The target is a host attachment protein from Pseudomonadota, or possibly one domain of it.

Target sequence: MLSSKTLILITDSKVAKFYSSKGSHVQDLLKSIAAEKWWKMLIQKGRDNFFHKMGVSSHFFDPHHEAKENERRSFSLEIKYTLKNVLKSYPADCIVIFSEPKMLGELRKNLASEFKALIHKEINKDLTHCTLQEISGYLRNV

Starting binder sequence: SFEELERLYRELISSDVDDVSELRLEIAAIVLAAFDILADSIDPSTIRKLRRFFRRLKRDLSRKYPDDADLVAMMVDRAEDDVMSVLPAA

This is the structural model for those sequences.
């Protein structure tokens, strides 16, 4: 049974959205954050300049698999930081998480020790594109 | 130069932010300065000095922001990985 003061966390590897909910009725978007895209662009320009000075084309070098894992881990920690701040202004006593698979794995690692008692459900679905009504529908089926 | 890198380090350590995500721009400047160092000289001594610099930066930021130590440590690890990504694969 969902609390009258529930926080809905909806995320994939690129965006996280924090909603207020009264039971299974989603009310408001409290906060939305996105993984930093400007970092990739700025660092890629720096890499391009480096390879230009060395006389080598930079199109040959692609971001490594480790870089993507670090990005997910970094974003999950940013989500944890944001969650702490959201809970200060909206002190929910119940959290429901909807997340795509790889991001959910990172969230479990980073949220478990601090928020385990508040987390009611973790659902492996990417709802980042859903309307409030659609999210409410999924909540009624949890 | 390492002199520029040390100046950026001092500016970053001396600034106080409420949201540690604000440090990302300053850390990006460090990455760009590190690229310039590597463009001038790729040798084991230079690489060792850069790894030592990032280790020190990670330690000092984690101590300065203990409530967010995991996040700042990851930001520095990402920065170091970006710098080292221009080196040939081992």
């Amino acid at each position: 049974m969902l609390s009258s003061k529930t926080l809905i966390l909806i995320t994939d590897s690129k965006v996280a959205k924090f909603y207020s909910s009264k039971g299974s009725h989603v009310q408001d978007l409290l906060k939305s954050i996105a993984a930093e895209k400007w970092w990739k662009m700025l660092i890629q320009k720096g890499r391009d300049n480096f390879f230009h000075k060395m006389g080598v084309s930079s199109h040959f070098f692609d971001p490594h698999h480790e870089a993507k894992e670090n990005e997910r881990r970094s974003f999950s920690l940013e989500i944890k930081y944001t969650l702490k701040n959201v809970l200060k202004s909206y002190p929910a006593d119940c959290i429901v998480i909807f997340s795509e698979p790889k991001m959910l794995g990172e969230l479990r690692k980073n949220l478990a020790s601090e928020f385990k008692a508040l987390i009611h459900k973790e659902i492996n679905k990417d709802l980042t594109h859903c309307t409030l009504q659609e999210i409410s529908g999924y909540l009624r089926n949890v | 130069s390492f002199e520029e890198l040390e100046r950026l380090y001092r500016e970053l350590i001396s600034s106080d932010v409420d949201d540690v995500s604000e440090l990302r721009l300053e850390i990006a400047a460090i990455v760009l300065a590190a690229f310039d160092i590597l463009a001038d000289s790729i040798d084991p001594s230079t690489i060792r000095k850069l790894r030592r610099f990032f280790r020190r930066l990670k330690r000092d930021l984690s101590r300065k922001y203990p409530d967010d130590a995991d996040l700042v440590a990851m930001m520095v690890d990402r920065a170091e990985d970006d710098v080292m990504s221009v080196l040939p694969a081992a």

All structures and binding effects described here are computed by a model, and none has been measured.

The first round makes the mutation F35Q in the binder's second helix, where the phenylalanine rests against I43, G46 and R47 of a target helix. The mutation is computed to be strongly unfavorable, and the starting sequence remains the working design. The variant cannot be placed on the target with confidence. A polar amide is probably a poor cover for a surface formed by an isoleucine, exposed backbone and the hydrocarbon stem of an arginine.

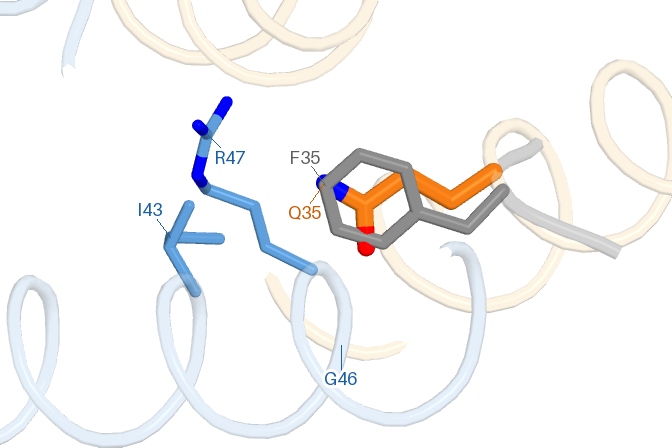
F35Q beside target I43, G46 and R47, with the old side chain in gray, the new one in orange and target residues in blue. In every panel, a dashed line is a polar contact in that particular model; a bond that most other predictions lack is treated as absent in the text.

Round 2 combines D36H and A39K in the same helix. Binder D36 forms a salt bridge with target K53, and A39 lies against target F50. Predicted binding is greatly reduced, and both mutations are dropped. No reliable complex emerges. Removing an acid and adding a lysine near K53 may invite repulsion, and the lysine may also crowd F50, but the two effects cannot be separated.

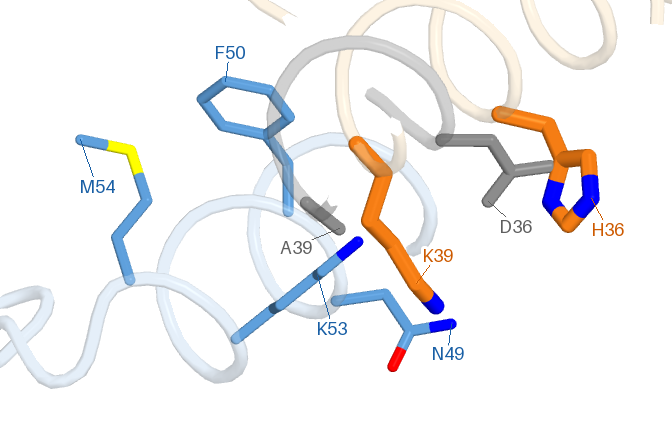
D36H and A39K with target N49, F50, K53 and M54.

Round 3 tries L71V in the binder's fourth helix, where the leucine touches target L77 and E78. This is predicted to weaken binding, so the leucine stays. The variant's position is uncertain. Valine is hydrophobic too, but its shorter, beta-branched shape may fit this surface less well.

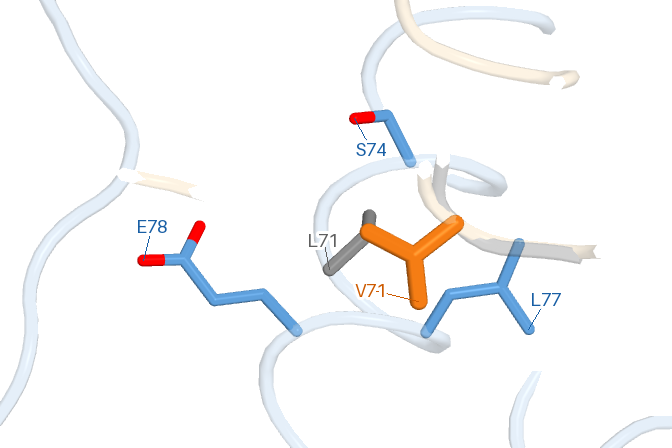
L71V, laid onto the earlier design's pose, with target S74, L77 and E78.

In round 4, F35M is paired with I42V. Binder F35 covers target I43, G46 and R47, while binder I42, in a loop, touches target F50. The pair is computed to be unfavorable and is set aside. Again there is no dependable structure. A more flexible side chain at 35 or a shorter one at 42 could each loosen the packing.

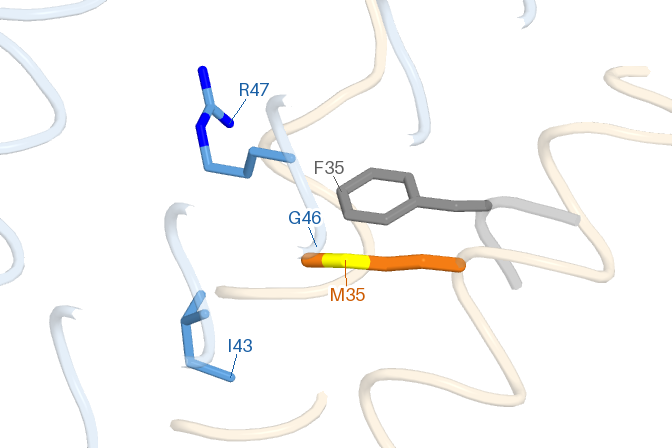
F35M, one of the paired mutations, with target I43, G46 and R47.

Round 5 tests F35H, putting a different ring where phenylalanine meets target I43, G46 and R47. Predicted binding falls sharply, and the working design is unchanged. The model cannot settle on an arrangement for the complex. Histidine is flat but polar, which suggests that a ring alone is not enough and that the site needs a nonpolar partner.

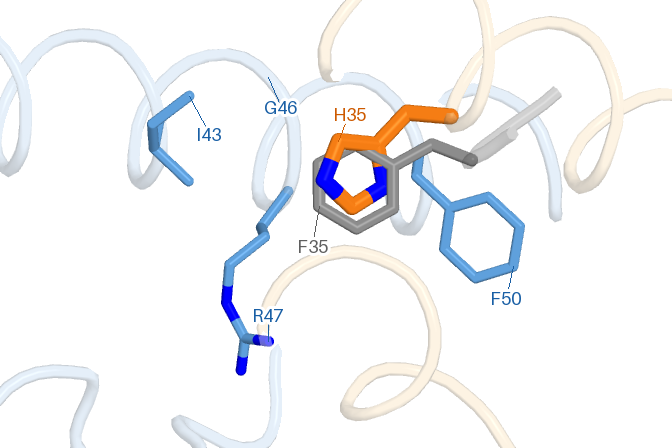
F35H with target I43, G46, R47 and F50.

Round 6 moves a helical turn away with L32F, replacing a binder leucine that touches target L42. The mutation is predicted to strengthen binding and enters the working design. The phenylalanine keeps L42 and also reaches I43 and G46, while binder F35 gives up I43. Because glycine has no side chain, G46 leaves a hollow on the target helix that the broad ring plausibly helps fill. Farther off, a backbone hydrogen bond with target Y81 passes from binder D18 to V17, and D18 forms one with target N85.

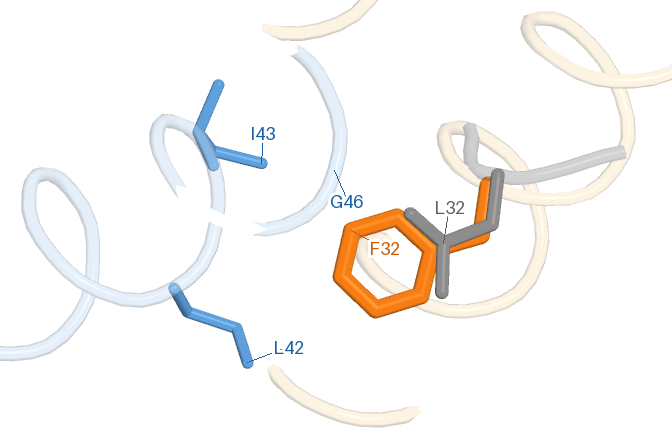
L32F with target L42, I43 and G46.

Round 7 combines F35L and D67E. Binder F35 now lies on target G46, R47 and F50, and D67, in the loop before the fourth helix, only grazes target K80 and K84. Predicted binding is improved, and both mutations are kept. Leucine covers the same residues as the ring did. The longer glutamate makes a salt bridge with K84 and a backbone hydrogen bond with K80, though it also approaches the like charge of target E114. Better fit at 35 and added charge pairing at 67 are both possible causes, and this round cannot distinguish them.

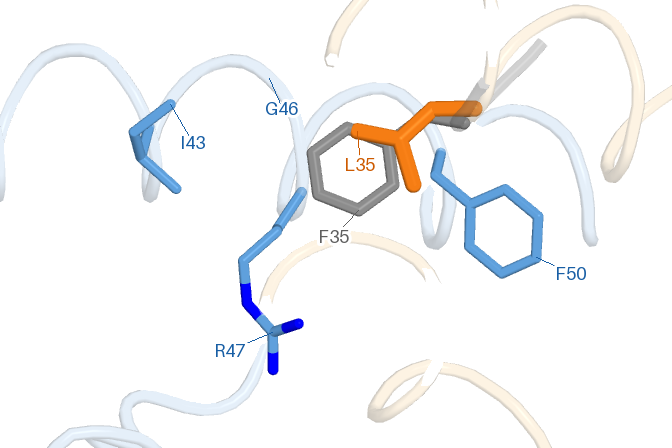
F35L, one of the paired mutations, with target I43, G46, R47 and F50.

Round 8 lengthens the neighboring acid with D68E. The binder's aspartate sits against target Y81 and forms a salt bridge with target K84. The change is computed to be highly unfavorable, and D68 is retained. Glutamate still touches Y81 but loses the salt bridge, and the loop at binder residues 17 to 19 loses its polar links to target Y81, N85 and K31. The extra methylene probably carries the charge out of position.

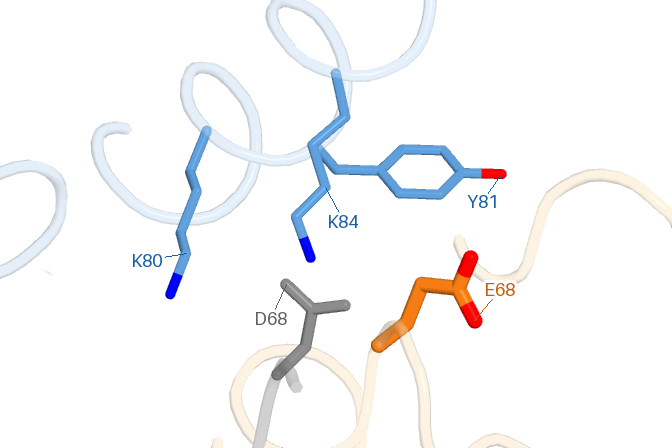
D68E with target K80, Y81 and K84.

Round 9 makes the reversion L35F while keeping E67. The binder's leucine touches target G46, R47 and F50. Restoring the ring is predicted to weaken binding, so L35 stays. Phenylalanine holds G46 and R47 but misses F50, and binder Y65 loses contact with target Y81. This comparison isolates a benefit of leucine, perhaps because it fits more easily beside the bulky F32. The separate contribution of E67 remains unknown.

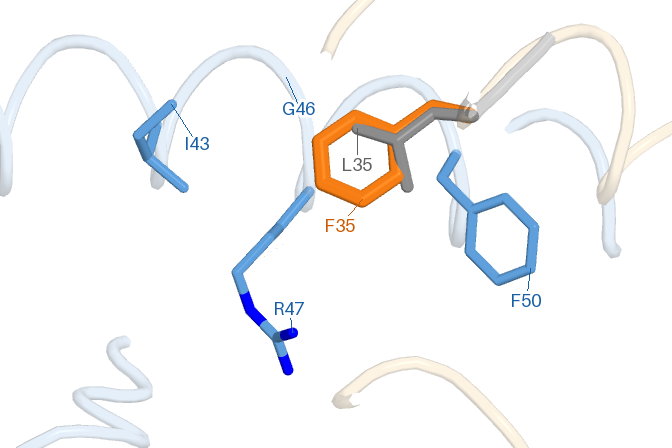
L35F with target I43, G46, R47 and F50.

Round 10 introduces A28V in the second helix, where the binder's alanine sits at the edge of contact with target W39, L42 and I43. Predicted binding is much reduced, and the mutation is discarded. Valine does press against W39 and L42, but the loop at binder residues 17 to 19 rearranges and loses its links to target N85 and K31. The branched side chain may act as a wedge, gaining local contact at the expense of the wider fit.

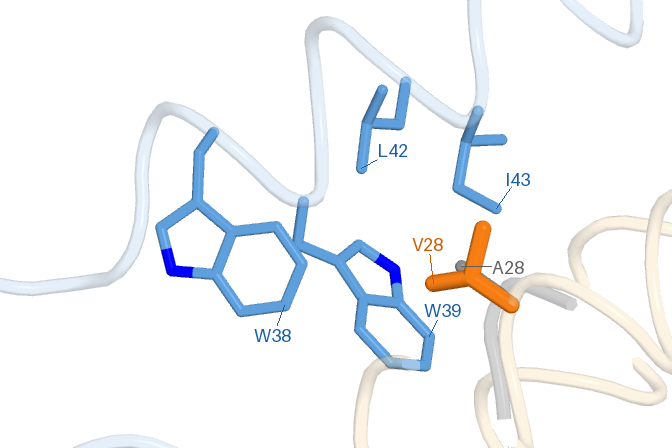
A28V with target W38, W39, L42 and I43.

Round 11 tests R78Q in the fourth helix. At this stage the binder's arginine forms a salt bridge with target E66 and a hydrogen bond with target S74. The mutation is computed to be favorable and is carried forward. Glutamine makes neither bond and merely brushes E66, while binder E67 gains a contact with target E114. These contacts do not explain the improvement.

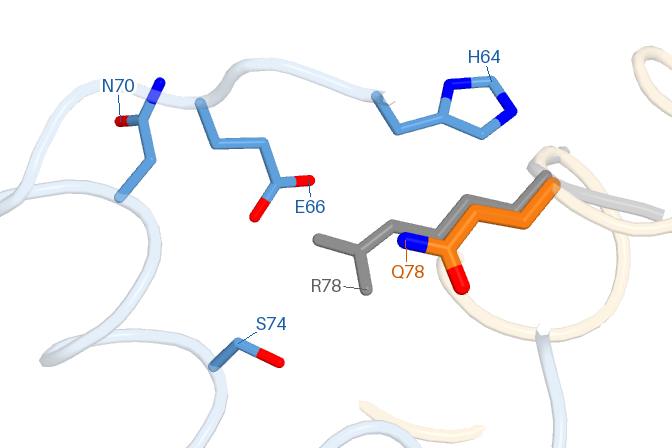
R78Q with target H64, E66, N70 and S74.

In round 12, L23K replaces a leucine in the binder's second helix that touches target Y81. Predicted binding is essentially unchanged, and the working design keeps L23. The lysine finds no lasting partner, and the binder shifts on the target. Its loop at 17 to 19 loses its polar links, while D70 pairs with target K88, A73 meets target Y81 and M74 meets target E78. The new contacts may offset the old, so losing those loop links is not always costly.

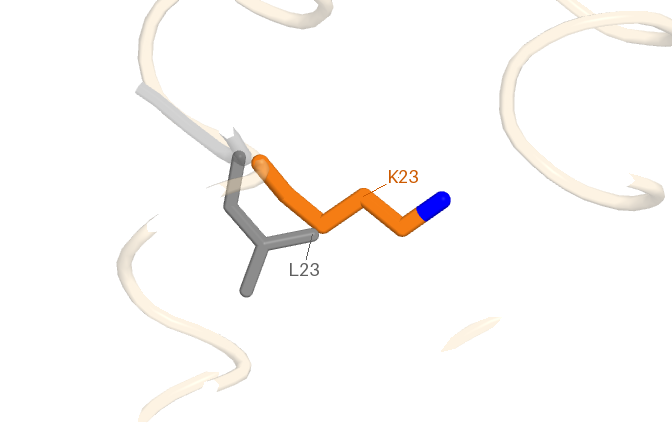
L23K, with the old binder laid onto the new pose and no target residue near enough to draw.

Round 13 tries L35E at the binder leucine covering target G46, R47 and F50. It is predicted to weaken binding severely and is not kept. The model gives no trustworthy placement. An acid might seem a natural partner for R47, but as with glutamine and histidine, the likely problem is a polar group on a surface that needs nonpolar cover.

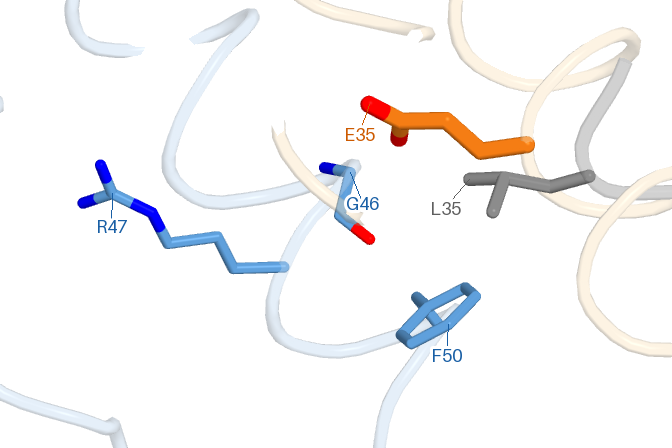
L35E with target G46, R47 and F50.

Round 14 makes L71M, at a binder leucine that now touches target L77, E78 and Y81. Predicted binding is reduced, so L71 stays. Methionine holds no consistent contact, and the binder slides, bringing its D70 to target K88 and losing the polar links of loop residues 17 to 19. Together with the valine result, this suggests that leucine's particular length and branching matter here beyond hydrophobicity.

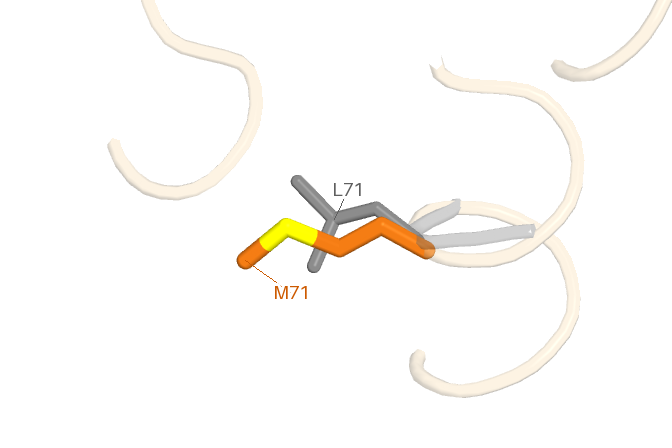
L71M, with the old binder laid onto the new pose and no target residue within drawing range.

Round 15 introduces D82E in the fourth helix. The binder's aspartate touches target I43 and shares a backbone hydrogen bond with target R47. The mutation is predicted to strengthen binding and joins the working design. Glutamate keeps both interactions, adds a salt bridge with R47 and lies along W39 and R47. Elsewhere, binder R24 gains a salt bridge with target E36, while E67 loses its hydrogen bond with target K80. The added length probably lets the acid reach the arginine's charge while its stem covers nonpolar surface.

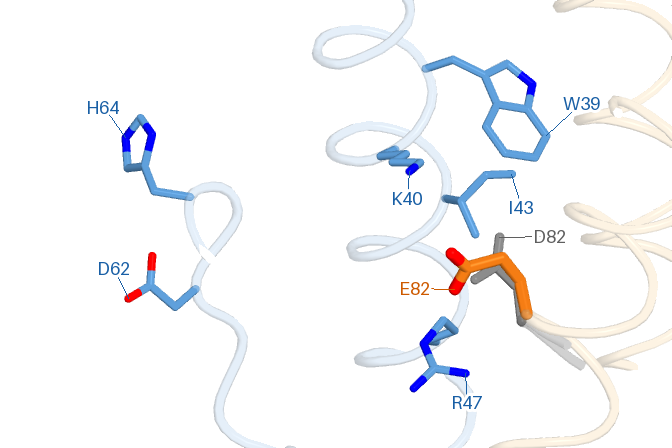
D82E with target W39, K40, I43, R47, D62 and H64.

Round 16 tests A39G, removing the binder methyl group that rests on target F50. This is computed to be strongly unfavorable, and alanine is retained. Glycine barely reaches target F50 and M54, and binder V17 and D18 lose their backbone hydrogen bonds with the target. Lost packing may combine with glycine's tendency to destabilize a helix.

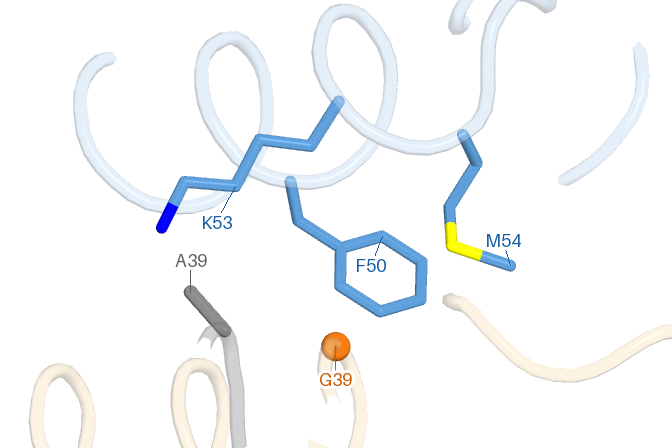
A39G with target F50, K53 and M54.

The best design overall is the one from round 15, carrying L32F, F35L, D67E, R78Q and D82E. Its predicted binding is greatly improved over the start, and its interface is modelled with confidence.

Final binder sequence: SFEELERLYRELISSDVDDVSELRLEIAAIVFAALDILADSIDPSTIRKLRRFFRRLKRDLSRKYPEDADLVAMMVDQAEDEVMSVLPAA

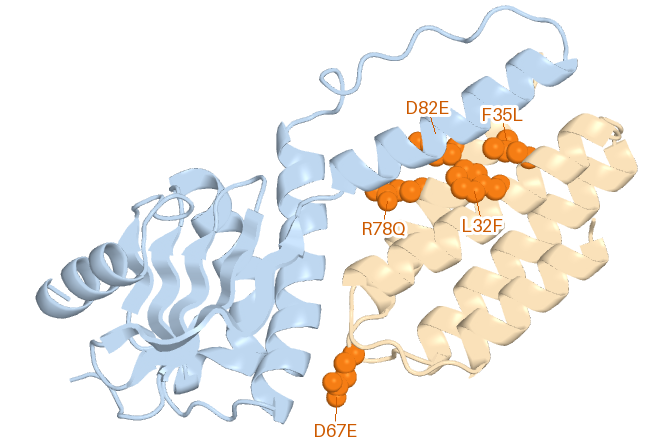
The whole final complex, with the target in pale blue, the binder in pale orange and side chains that differ from the start as orange spheres.

The predictions favor closely fitted nonpolar cover along the target helix running from W38 to F50. Binder F32 spans target L42, I43 and G46, L35 continues over G46, R47 and F50, and A39 and V86 also meet F50. Position 28 does better with alanine than with valine. On the other contacted target helix, L77, E78 and Y81 favor leucine at binder position 71.

Around these patches, the predictions favor acids of suitable length facing the target's basic residues: glutamate at binder 82 for R47 and aspartate at 68 for K84. Binder D36 pairs with target K53, E67 with K84, and R24 with E36 and E78, although none of these is tested alone. Glutamine is preferred to arginine at binder 78, where in the final model it hydrogen-bonds to target E36 and touches W39. The changes to avoid are polar or charged side chains at binder 35, added bulk at 28, glycine at 39, a longer acid at 68, and valine or methionine at 71.